Antibody recognition of a Burkholderia short-chain dehydrogenase

The surface covered by the starting antibody Fv centred on a charged loop and the short helix following it, with a serine-rich turn on one side and a strand on the other. It belonged to a Burkholderia short-chain dehydrogenase, of which the sequence used may be a single domain.

Target: MNDQSPVWFISGASSGLGRALADAVLERGRRAVVTARRPDSLSDLTGRYGERALASPLDVTDPASIASAVEQARSRFGAIDVLVNGAGCGYLAAI

Starting design: VH: EVQLLESGGGLVQPGGSLRLSCAASGFTFSDYRMSWVRQAPGKGLELVSDILSKKYFHATYYSDSVKDRFTISRDDSKNTLYLQMNSLRAEDTAVYYCTVDINWTTTYWGQGTLVTVSS VL: DIQLTQSPSSLSASVGDRVTITCRASQSLDEYTGNYLHWYQQKPGKAPKLLIYRNSNLQSGVPSRFSGSGSGTDFTLTISSLQPEDFATYYCQHEGSDDVTFGGGTKVEIK

The predicted pose of the binder on its target:
């Protein structure tokens, strides 16, 4: 794993554009948290990219769900460097 | 063989509460997302709620029609899914089905349990 | 949310007829994004029975007269030669990474 590899957090990774972005990021050796309400749908992506990919449950309309997904990302990778709203919903604030 | 057996349905007045149970067997219960789906008399099917597997921390989702009134839960040690229904309304009258999707290829349904909300 | 529109809402047919039922999704369904289309049969007083999963795959034990086809937003269930036991209501279902929705149903009645 690249120690300085940016960590991407991609909401709506199950959507067409969000999924394509997630695949592109991971194929280039970056690390990504990919999200959906039903993240077991992303098992092909996490299986392909192993430890560089984390699938997390996320409901963007629920602050507790957002906080949990952010904590899972930080626990796994230590930080979030890039935040992308792939679901076409409102923008998620990040540090 | 996958089996799902719902229980706990019945007649209840508006504003009342009811708890449904679904006993599951034939698969590793903790590995799979579970759902409640309902069907009002003469109407179509509606997802009520999901609860994710242990891997995903049992995260839950609710349809807008039941949010804040219904609570889904599971006990993986007893292979049992629950639905706590509070503040029941006439429009909650339906047959409630317990479902599980195995590997996104096959969905299993229980036989359903009828909930009637009527004065 | 992905909405499904089934057509027709009901139809009358005779034993031996070829029946087609359509389901249109408000957005394209692509398995790459974890969005699947399934077909169910339901008889009165019974739970829905899966016929076709993931658009075109016949569930074990379902007669080969049932078939599913389509892609994108437009999907079709076909019964090639209607049998007496096929008079029922049929539902399409979207099972996705962010929601689960059902079509309004198509009731197939004896003519």
């Amino acid at each position: 794993m690249n120690d300085q590899s940016p960590v991407w957090f991609i909401s709506g990774a199950s959507s067409g554009l969000g999924r394509a972005l997630a695949d592109a990021v991971l194929e280039r050796g970056r690390r990504a948290v990919v999200t959906a309400r039903r993240p077991d749908s992303l098992s092909d992506l996490t299986g392909r990219y192993g430890e560089r990919a984390l699938a997390s449950p996320l409901d963007v309309t629920d602050p507790a769900s957002i906080a949990s997904a952010v904590e899972q990302a930080r626990s796994r990778f230590g930080a979030i460097d890039v935040l992308v709203n792939g679901a076409g919903c409102g923008y998620l604030a990040a540090i | 063989e996958v089996q799902l057996l719902e229980s706990g349905g019945g007649l209840v007045q508006p504003g009342g509460s009811l708890r449904l149970s679904c006993a599951a067997s034939g698969f590793t219960f903790s590995d799979y997302r579970m759902s409640w789906v309902r069907q009002a008399p003469g109407k179509g099917l509606e997802l009520v709620s999901d609860i994710l597997s242990k891997k995903y921390f049992h995260a839950t989702y609710y349809s807008d029609s039941v949010k804040d009134r219904f609570t889904i839960s599971r006990d993986d040690s007893k292979n049992t899914l629950y639905l706590q229904m509070n503040s029941l309304r006439a429009e909650d009258t339906a047959v409630y089905y317990c479902t599980v999707d195995i590997n996104w290829t096959t969905t299993y349904w229980g036989q359903g349990t009828l909930v009637t909300v009527s004065s | 949310d992905i909405q499904l529109t089934q057509s027709p809402s009901s139809l009358s047919a005779s034993v031996g007829d070829r029946v087609t039922i359509t389901c249109r999704a408000s957005q394209s369904l692509d398995e790459y994004t974890g969005n699947y289309l399934h077909w169910y049969q339901q008889k009165p007083g019974k739970a829905p029975k899966l016929l076709i999963y993931r658009n075109s795959n016949l569930q074990s034990g379902v007669p080969s007269r049932f078939s599913g086809s389509g892609s994108g937003t437009d999907f079709t269930l076909t019964i090639s030669s209607l049998q007496p036991e096929d008079f029922a209501t049929y539902y399409c279902q979207h099972e996705g990474s962010d929601d689960v929705t059902f079509g309004g149903g198509t009731k197939v009645e004896i003519k």

All structures and effects on binding described here were computed, and none was measured. Numbering runs sequentially along each chain. Binder residues are marked heavy or light, and unmarked residues are the target's. Initially, the heavy chain covered Arg37 to Ser41, Pro57 and Gln72, while the light chain reached Ser14, Ser15, Arg19, Asp23, Arg37 and Arg38.

1. The first step combined heavy R33K/L52G/Y56A/F57L. Heavy Arg33 had formed a salt bridge with Asp40, heavy Leu52 and Tyr56 had covered Pro39 and Pro57, and heavy Phe57 had met Gln72. The predicted effect on binding was strongly unfavorable. No reliable pose emerged, perhaps because smaller CDR-H2 side chains left the proline rings uncovered.

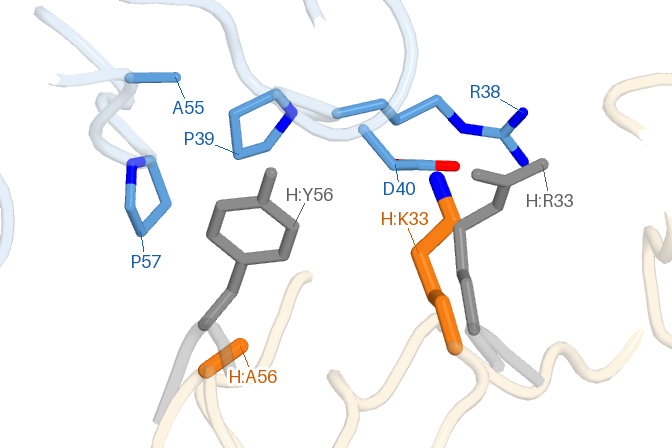
Heavy Y56A/R33K overlaid on the earlier pose near Arg38, Pro39, Asp40 and Pro57, with old side chains gray, new ones orange and target residues blue. Only one of the repeated predictions is pictured each time, with dashes for its possible hydrogen bonds; some don't hold up in repeat predictions, and the text doesn't count them.

2. Heavy R33D/W104R and light E95L replaced two partners of Asp40 and a glutamate paired with Arg38. The modelled complex was about equally stable, and the starting design was retained. Heavy Asp33 sat near the like-charged Asp40, heavy Arg104 against Ser41, and light Leu95 against Arg38. New hydrogen bonds, including one from heavy Tyr56 to Asp40, may have offset the lost salt bridges.

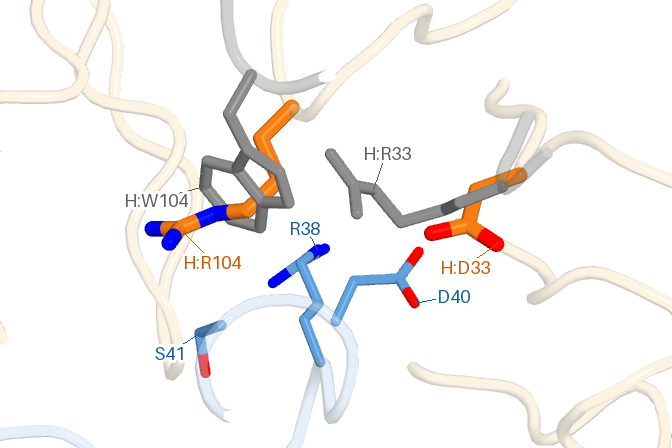
Heavy W104R/R33D beside Arg38, Asp40 and Ser41.

3. Heavy R33N/T105S and light E95R again removed the salt bridges to Asp40 and Arg38, while heavy Thr105 had no lasting contact. Predicted affinity rose, making this the best design so far. Heavy Asn33 hydrogen-bonded to Asp40, plausibly satisfying it without placing a positive charge beside Arg38. Light Arg95 brought such a charge itself, but packed against Arg38 and formed a backbone hydrogen bond with it.

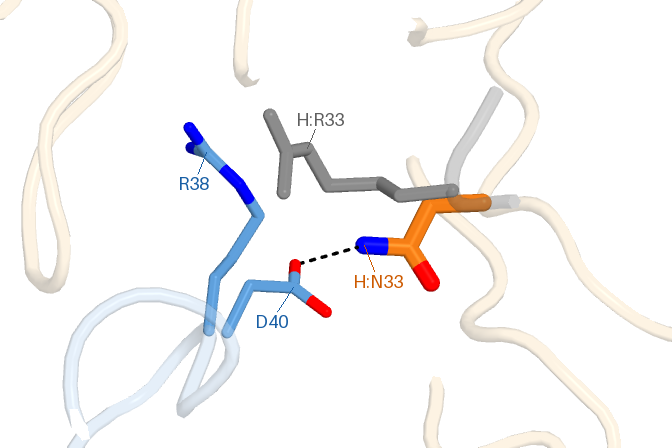
Heavy R33N beside Arg38 and Asp40.

4. Light R95A/S97N/D99N altered CDR-L3, where light Arg95 lay against Arg38, light Ser97 bonded to Ser41 and the backbone of Arg37 and Arg38, and light Asp99 grazed Arg38. With these edits, computed binding was weaker than for the best design so far. Light Asn97 kept those bonds and added Ser14, but light Ala95 scarcely reached Arg38, suggesting that the long side chain was missed.

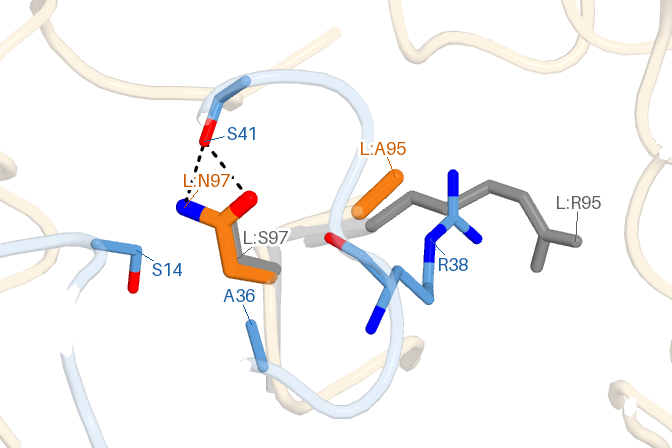
Light S97N/R95A near Ser14, Arg38 and Ser41.

5. In heavy D50G/Y56K and light E31L/V100E, heavy Tyr56 had covered Pro39, Asp40 and Pro57, light Glu31 had touched Ser15, and the other two had skirted Arg37 and Arg38. Predicted binding went down sharply. The binder found no dependable placement, possibly because a flexible lysine could not replace a flat ring against the prolines.

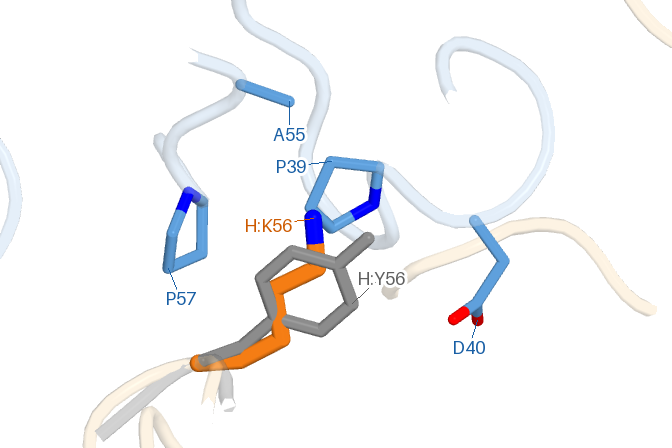
Heavy Y56K overlaid on the earlier pose near Pro39, Asp40 and Pro57.

6. Heavy D50I and light Y36W/D98N changed residues lying, respectively, near Arg37 and Arg38, against Ser41, and hydrogen-bonded to Ser14 and Arg37. Once they were introduced, the modelled interaction weakened. The binder adopted a different pose, with heavy Ile50 on Leu17 and light Trp36 on Cys89 and Gly90. Losing two acidic groups may have loosened its hold on the arginine-bearing loop.

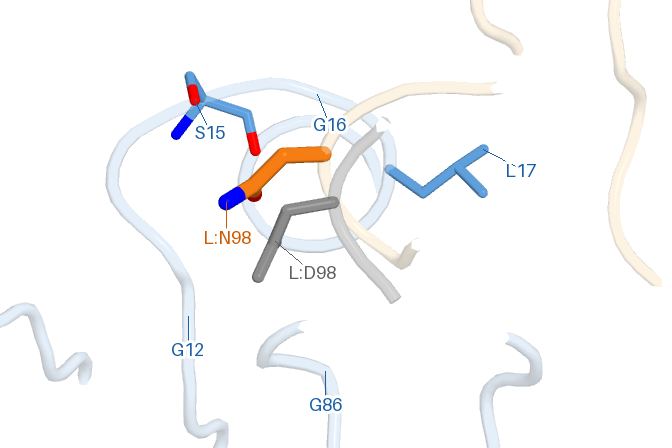
Light D98N near Gly12, Ser15, Gly16 and Leu17, with the earlier binder overlaid on the variant's pose.

7. Next came heavy D50N/L52F and light T33I. Heavy Asp50 had bordered Arg37 and Arg38, heavy Leu52 had packed against Arg38 and Pro57, and light Thr33 had brushed Ser41 and Asp44. The prediction was decidedly unfavorable. No trustworthy pose was available to explain it, although crowding by phenylalanine or loss of the negative charge could have contributed.

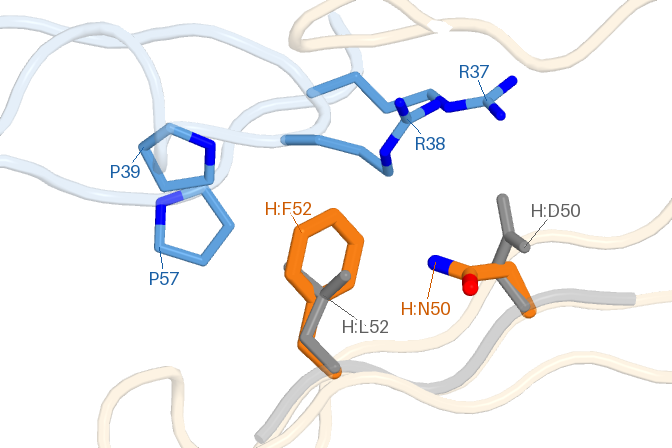
Heavy L52F/D50N overlaid on the earlier pose near Arg37, Arg38 and Pro57.

8. Heavy Y56R/F57Y and light Y36T exchanged the rings covering the two prolines, Gln72 and Ser41. The resulting complex was predicted to be far less stable. Its arrangement was uncertain, but this was the third replacement of heavy Tyr56 to accompany a large loss, suggesting a need for that ring.

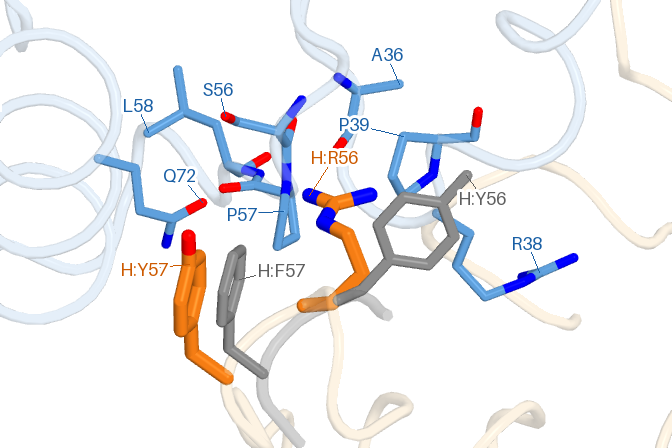
Heavy Y56R/F57Y overlaid on the earlier pose near Pro39, Pro57 and Gln72.

9. Heavy Y32H/F57Y/W104R altered one residue without steady contacts, one against Gln72 and one against Asp40. The predicted outcome was a gain of affinity, and all three edits were carried forward. Heavy Tyr57 reached Pro57 as well as Gln72, and heavy Arg104 hydrogen-bonded to Ser43 and the Asp40 backbone. Arginine's reach and hydrogen-bond donors seemed suited to this polar helix, although the same edit had brought no net gain with different partners in step 2.

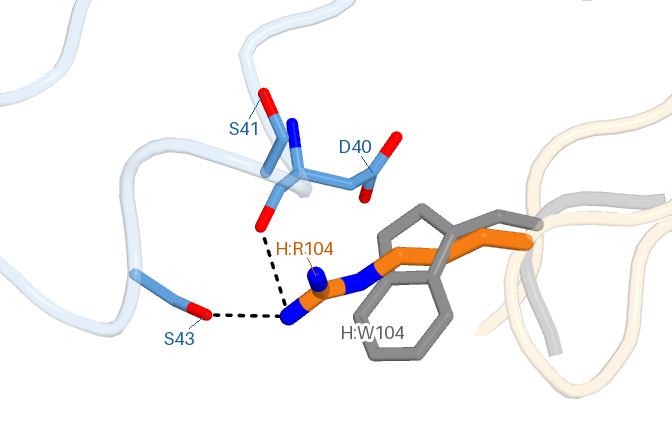
Heavy W104R beside Asp40, Ser41 and Ser43.

10. Heavy Y57Q and light E31Y/G96Q replaced the ring on Pro57 and Gln72, the glutamate on Ser15, and a glycine whose backbone bonded to Arg38. Expected binding was much weaker than for the best design so far. No credible pose resulted; the lost aromatic packing or added bulk in CDR-L3 might have been responsible.

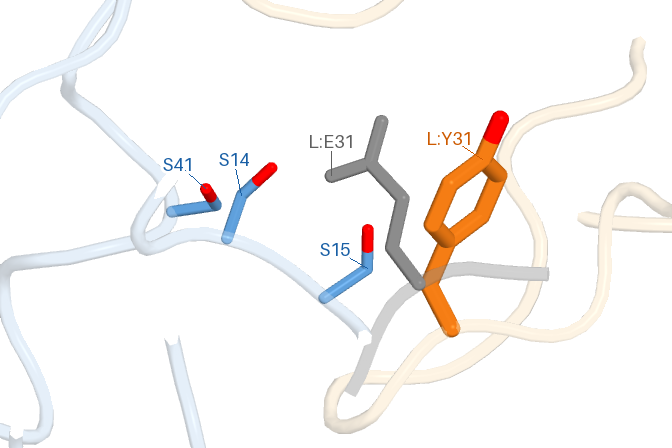
Light E31Y overlaid on the earlier pose near Ser14, Ser15 and Ser41.

11. Heavy Y57F/I102E/T106L was combined with light Y36I. Heavy Tyr57 had lain on Pro57 and Gln72 and light Tyr36 on Ser41, whereas the CDR-H3 pair had no steady contacts. Computed binding went up, and this became the best design so far. In a shifted pose, heavy Phe57 added Leu54, heavy Tyr56 moved from Pro57 to Ala55, and heavy Leu52 from Pro57 to Pro39. Broader nonpolar packing probably helped, though the other three edited residues, which made no lasting contacts, may have acted indirectly.

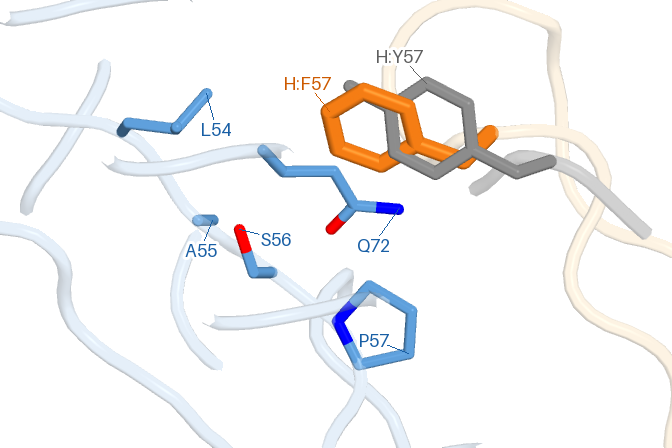
Heavy Y57F beside Leu54, Pro57 and Gln72.

12. Heavy Y56H/R104K and light G34L changed the tyrosine on Pro39, Asp40 and Ala55, the arginine now salt-bridged to Asp40, and a glycine grazing Ser41. The predicted interaction weakened greatly. No pose could be assigned with confidence. Retaining a ring and a positive charge was apparently insufficient, though the added leucine could also have interfered.

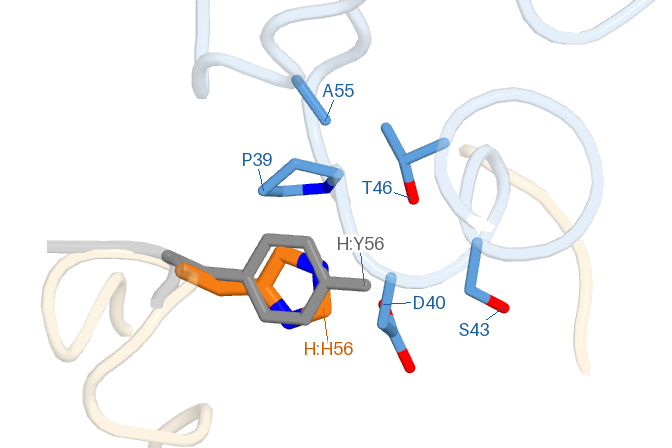
Heavy Y56H near Pro39, Asp40 and Ala55.

13. Heavy N33E/L106I and light D30S/R95L replaced two partners of Asp40, heavy Asn33 and the now salt-bridged light Arg95, along with two residues lacking steady contacts. The computed effect was highly unfavorable. The pose shifted, heavy Glu33 paired with Arg38, and light Leu95 hardly touched it. The new salt bridge seemingly could not repay those two lost bonds to Asp40.

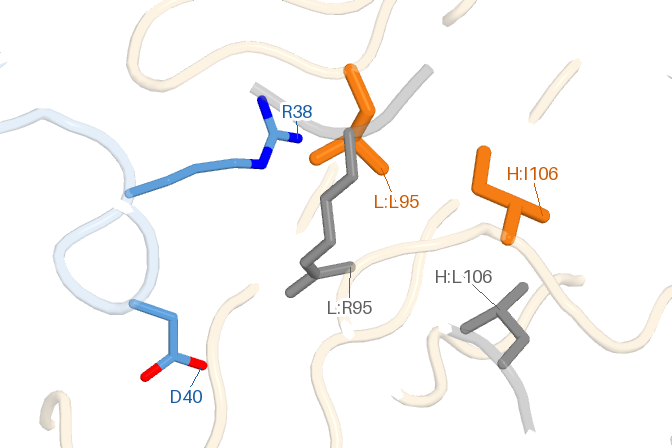
Light R95L and heavy L106I, with Arg38 and Asp40.

14. In heavy Y56R/D101P and light Y32L, heavy Tyr56 had covered Pro39, Asp40 and Ala55, heavy Asp101 had sat near the like-charged Asp40, and light Tyr32 had skimmed Ser14 and Gly16. The modelled complex was much less stable. Its pose was unresolved, and any relief of repulsion was presumably outweighed by the missing ring or a proline-distorted CDR-H3.

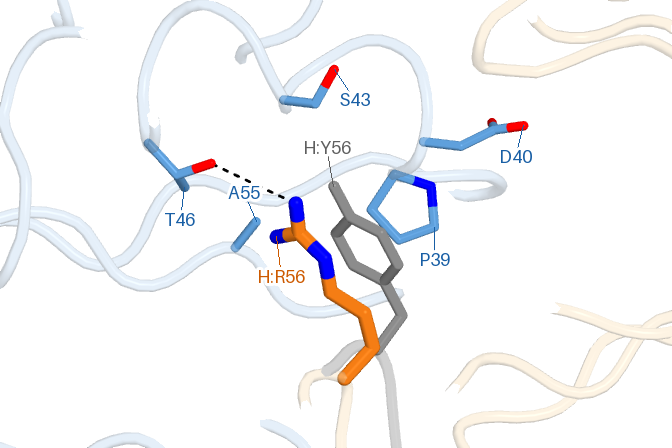
Heavy Y56R near Pro39, Asp40 and Ala55.

15. Heavy Y56H/F57Y and light R95E altered both rings along the strand and the arginine paired with Asp40. A large loss of affinity was predicted. In a shifted pose, light Glu95 bridged to Arg38 and heavy His56 hydrogen-bonded to Asp40, but heavy Tyr57 retained only Gln72. As in step 13, pairing with Arg38 appeared not to compensate for losing a salt bridge to Asp40 and packing on Leu54.

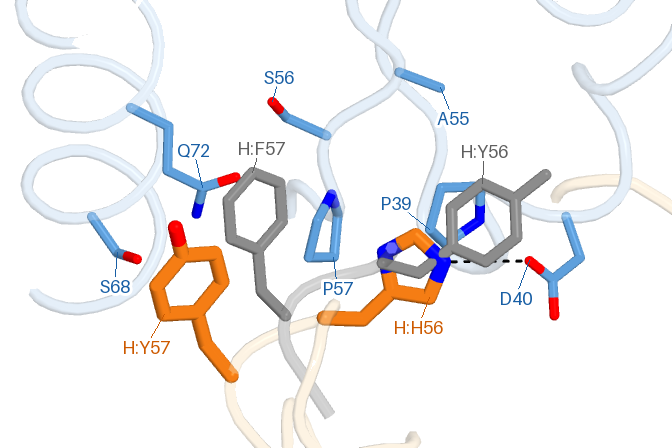
Heavy Y56H/F57Y near Pro39, Asp40, Pro57 and Gln72.

16. Heavy L52I/F57H/A59S and light T33I changed residues covering Pro39, Asp40, Leu54, Pro57 and Gln72, plus a threonine just reaching Arg19. Predicted binding was far weaker than for the best design so far. Heavy Ile52 left Pro39 and heavy His57 kept only Gln72, while heavy Ser59 stayed on Pro57. Light Ile33 gained Ser14, Arg19 and Leu42, but this apparently could not replace the CDR-H2 packing.

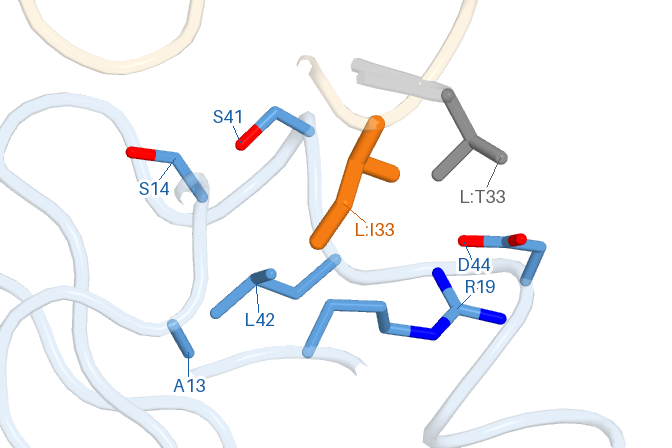
Light T33I beside Ser14, Arg19 and Leu42.

17. Heavy N33I/R104S and light D98E replaced two hydrogen-bond partners of Asp40 and an aspartate at the edge of Arg37 and Arg38. Computed binding fell steeply. Light Glu98 gained Ala36 and backbone hydrogen bonds with Arg37, but heavy Ile33 only grazed Asp40 and heavy Ser104 had no steady contact. Leaving Asp40 with fewer polar partners was the likely cost.

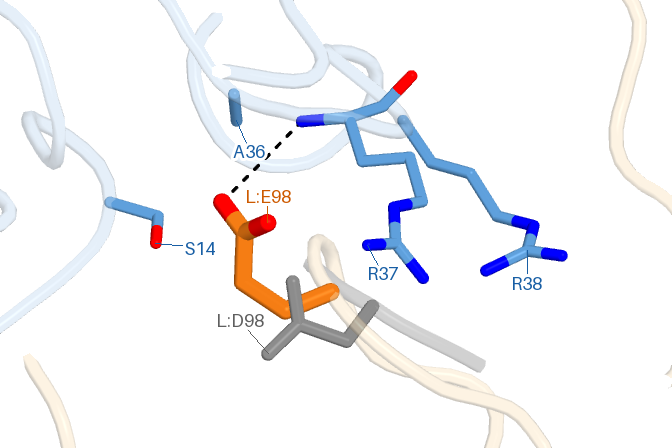
Light D98E beside Ala36, Arg37 and Arg38.

The best design overall came from step 11 and was predicted to bind far better than the start, with a confidently modelled interface. It carried heavy Y32H/R33N/I102E/W104R/T105S/T106L and light Y36I/E95R.

Final design: VH: EVQLLESGGGLVQPGGSLRLSCAASGFTFSDHNMSWVRQAPGKGLELVSDILSKKYFHATYYSDSVKDRFTISRDDSKNTLYLQMNSLRAEDTAVYYCTVDENRSLTYWGQGTLVTVSS VL: DIQLTQSPSSLSASVGDRVTITCRASQSLDEYTGNILHWYQQKPGKAPKLLIYRNSNLQSGVPSRFSGSGSGTDFTLTISSLQPEDFATYYCQHRGSDDVTFGGGTKVEIK

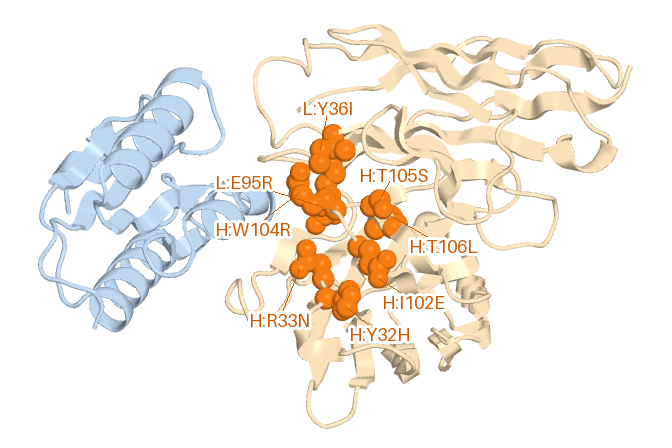
The final complex, with the target pale blue, the binder pale orange and side chains differing from the start as orange spheres.

Because edits were always combined, individual preferences remained inferences. The predictions favored surrounding Asp40 with a neutral hydrogen-bond donor at heavy 33 and arginines at heavy 104 and light 95. They also favored nonpolar cover over Pro39, Leu54, Ala55 and Pro57, supplied by heavy Leu52, Tyr56, Phe57 and Ala59, with tyrosine workable at heavy 57 in one setting. The arginine-bearing loop was held by a salt bridge from heavy Asp50, backbone hydrogen bonds involving heavy Tyr61 and light Ser97, and packing by light Val100. The predictions argued against replacing heavy Asp50, Leu52 or Tyr56, since every variant that did so lost ground, and against small or more polar side chains such as leucine, glutamine or histidine at heavy 57, or giving up bonds to Asp40 for another salt bridge to Arg38.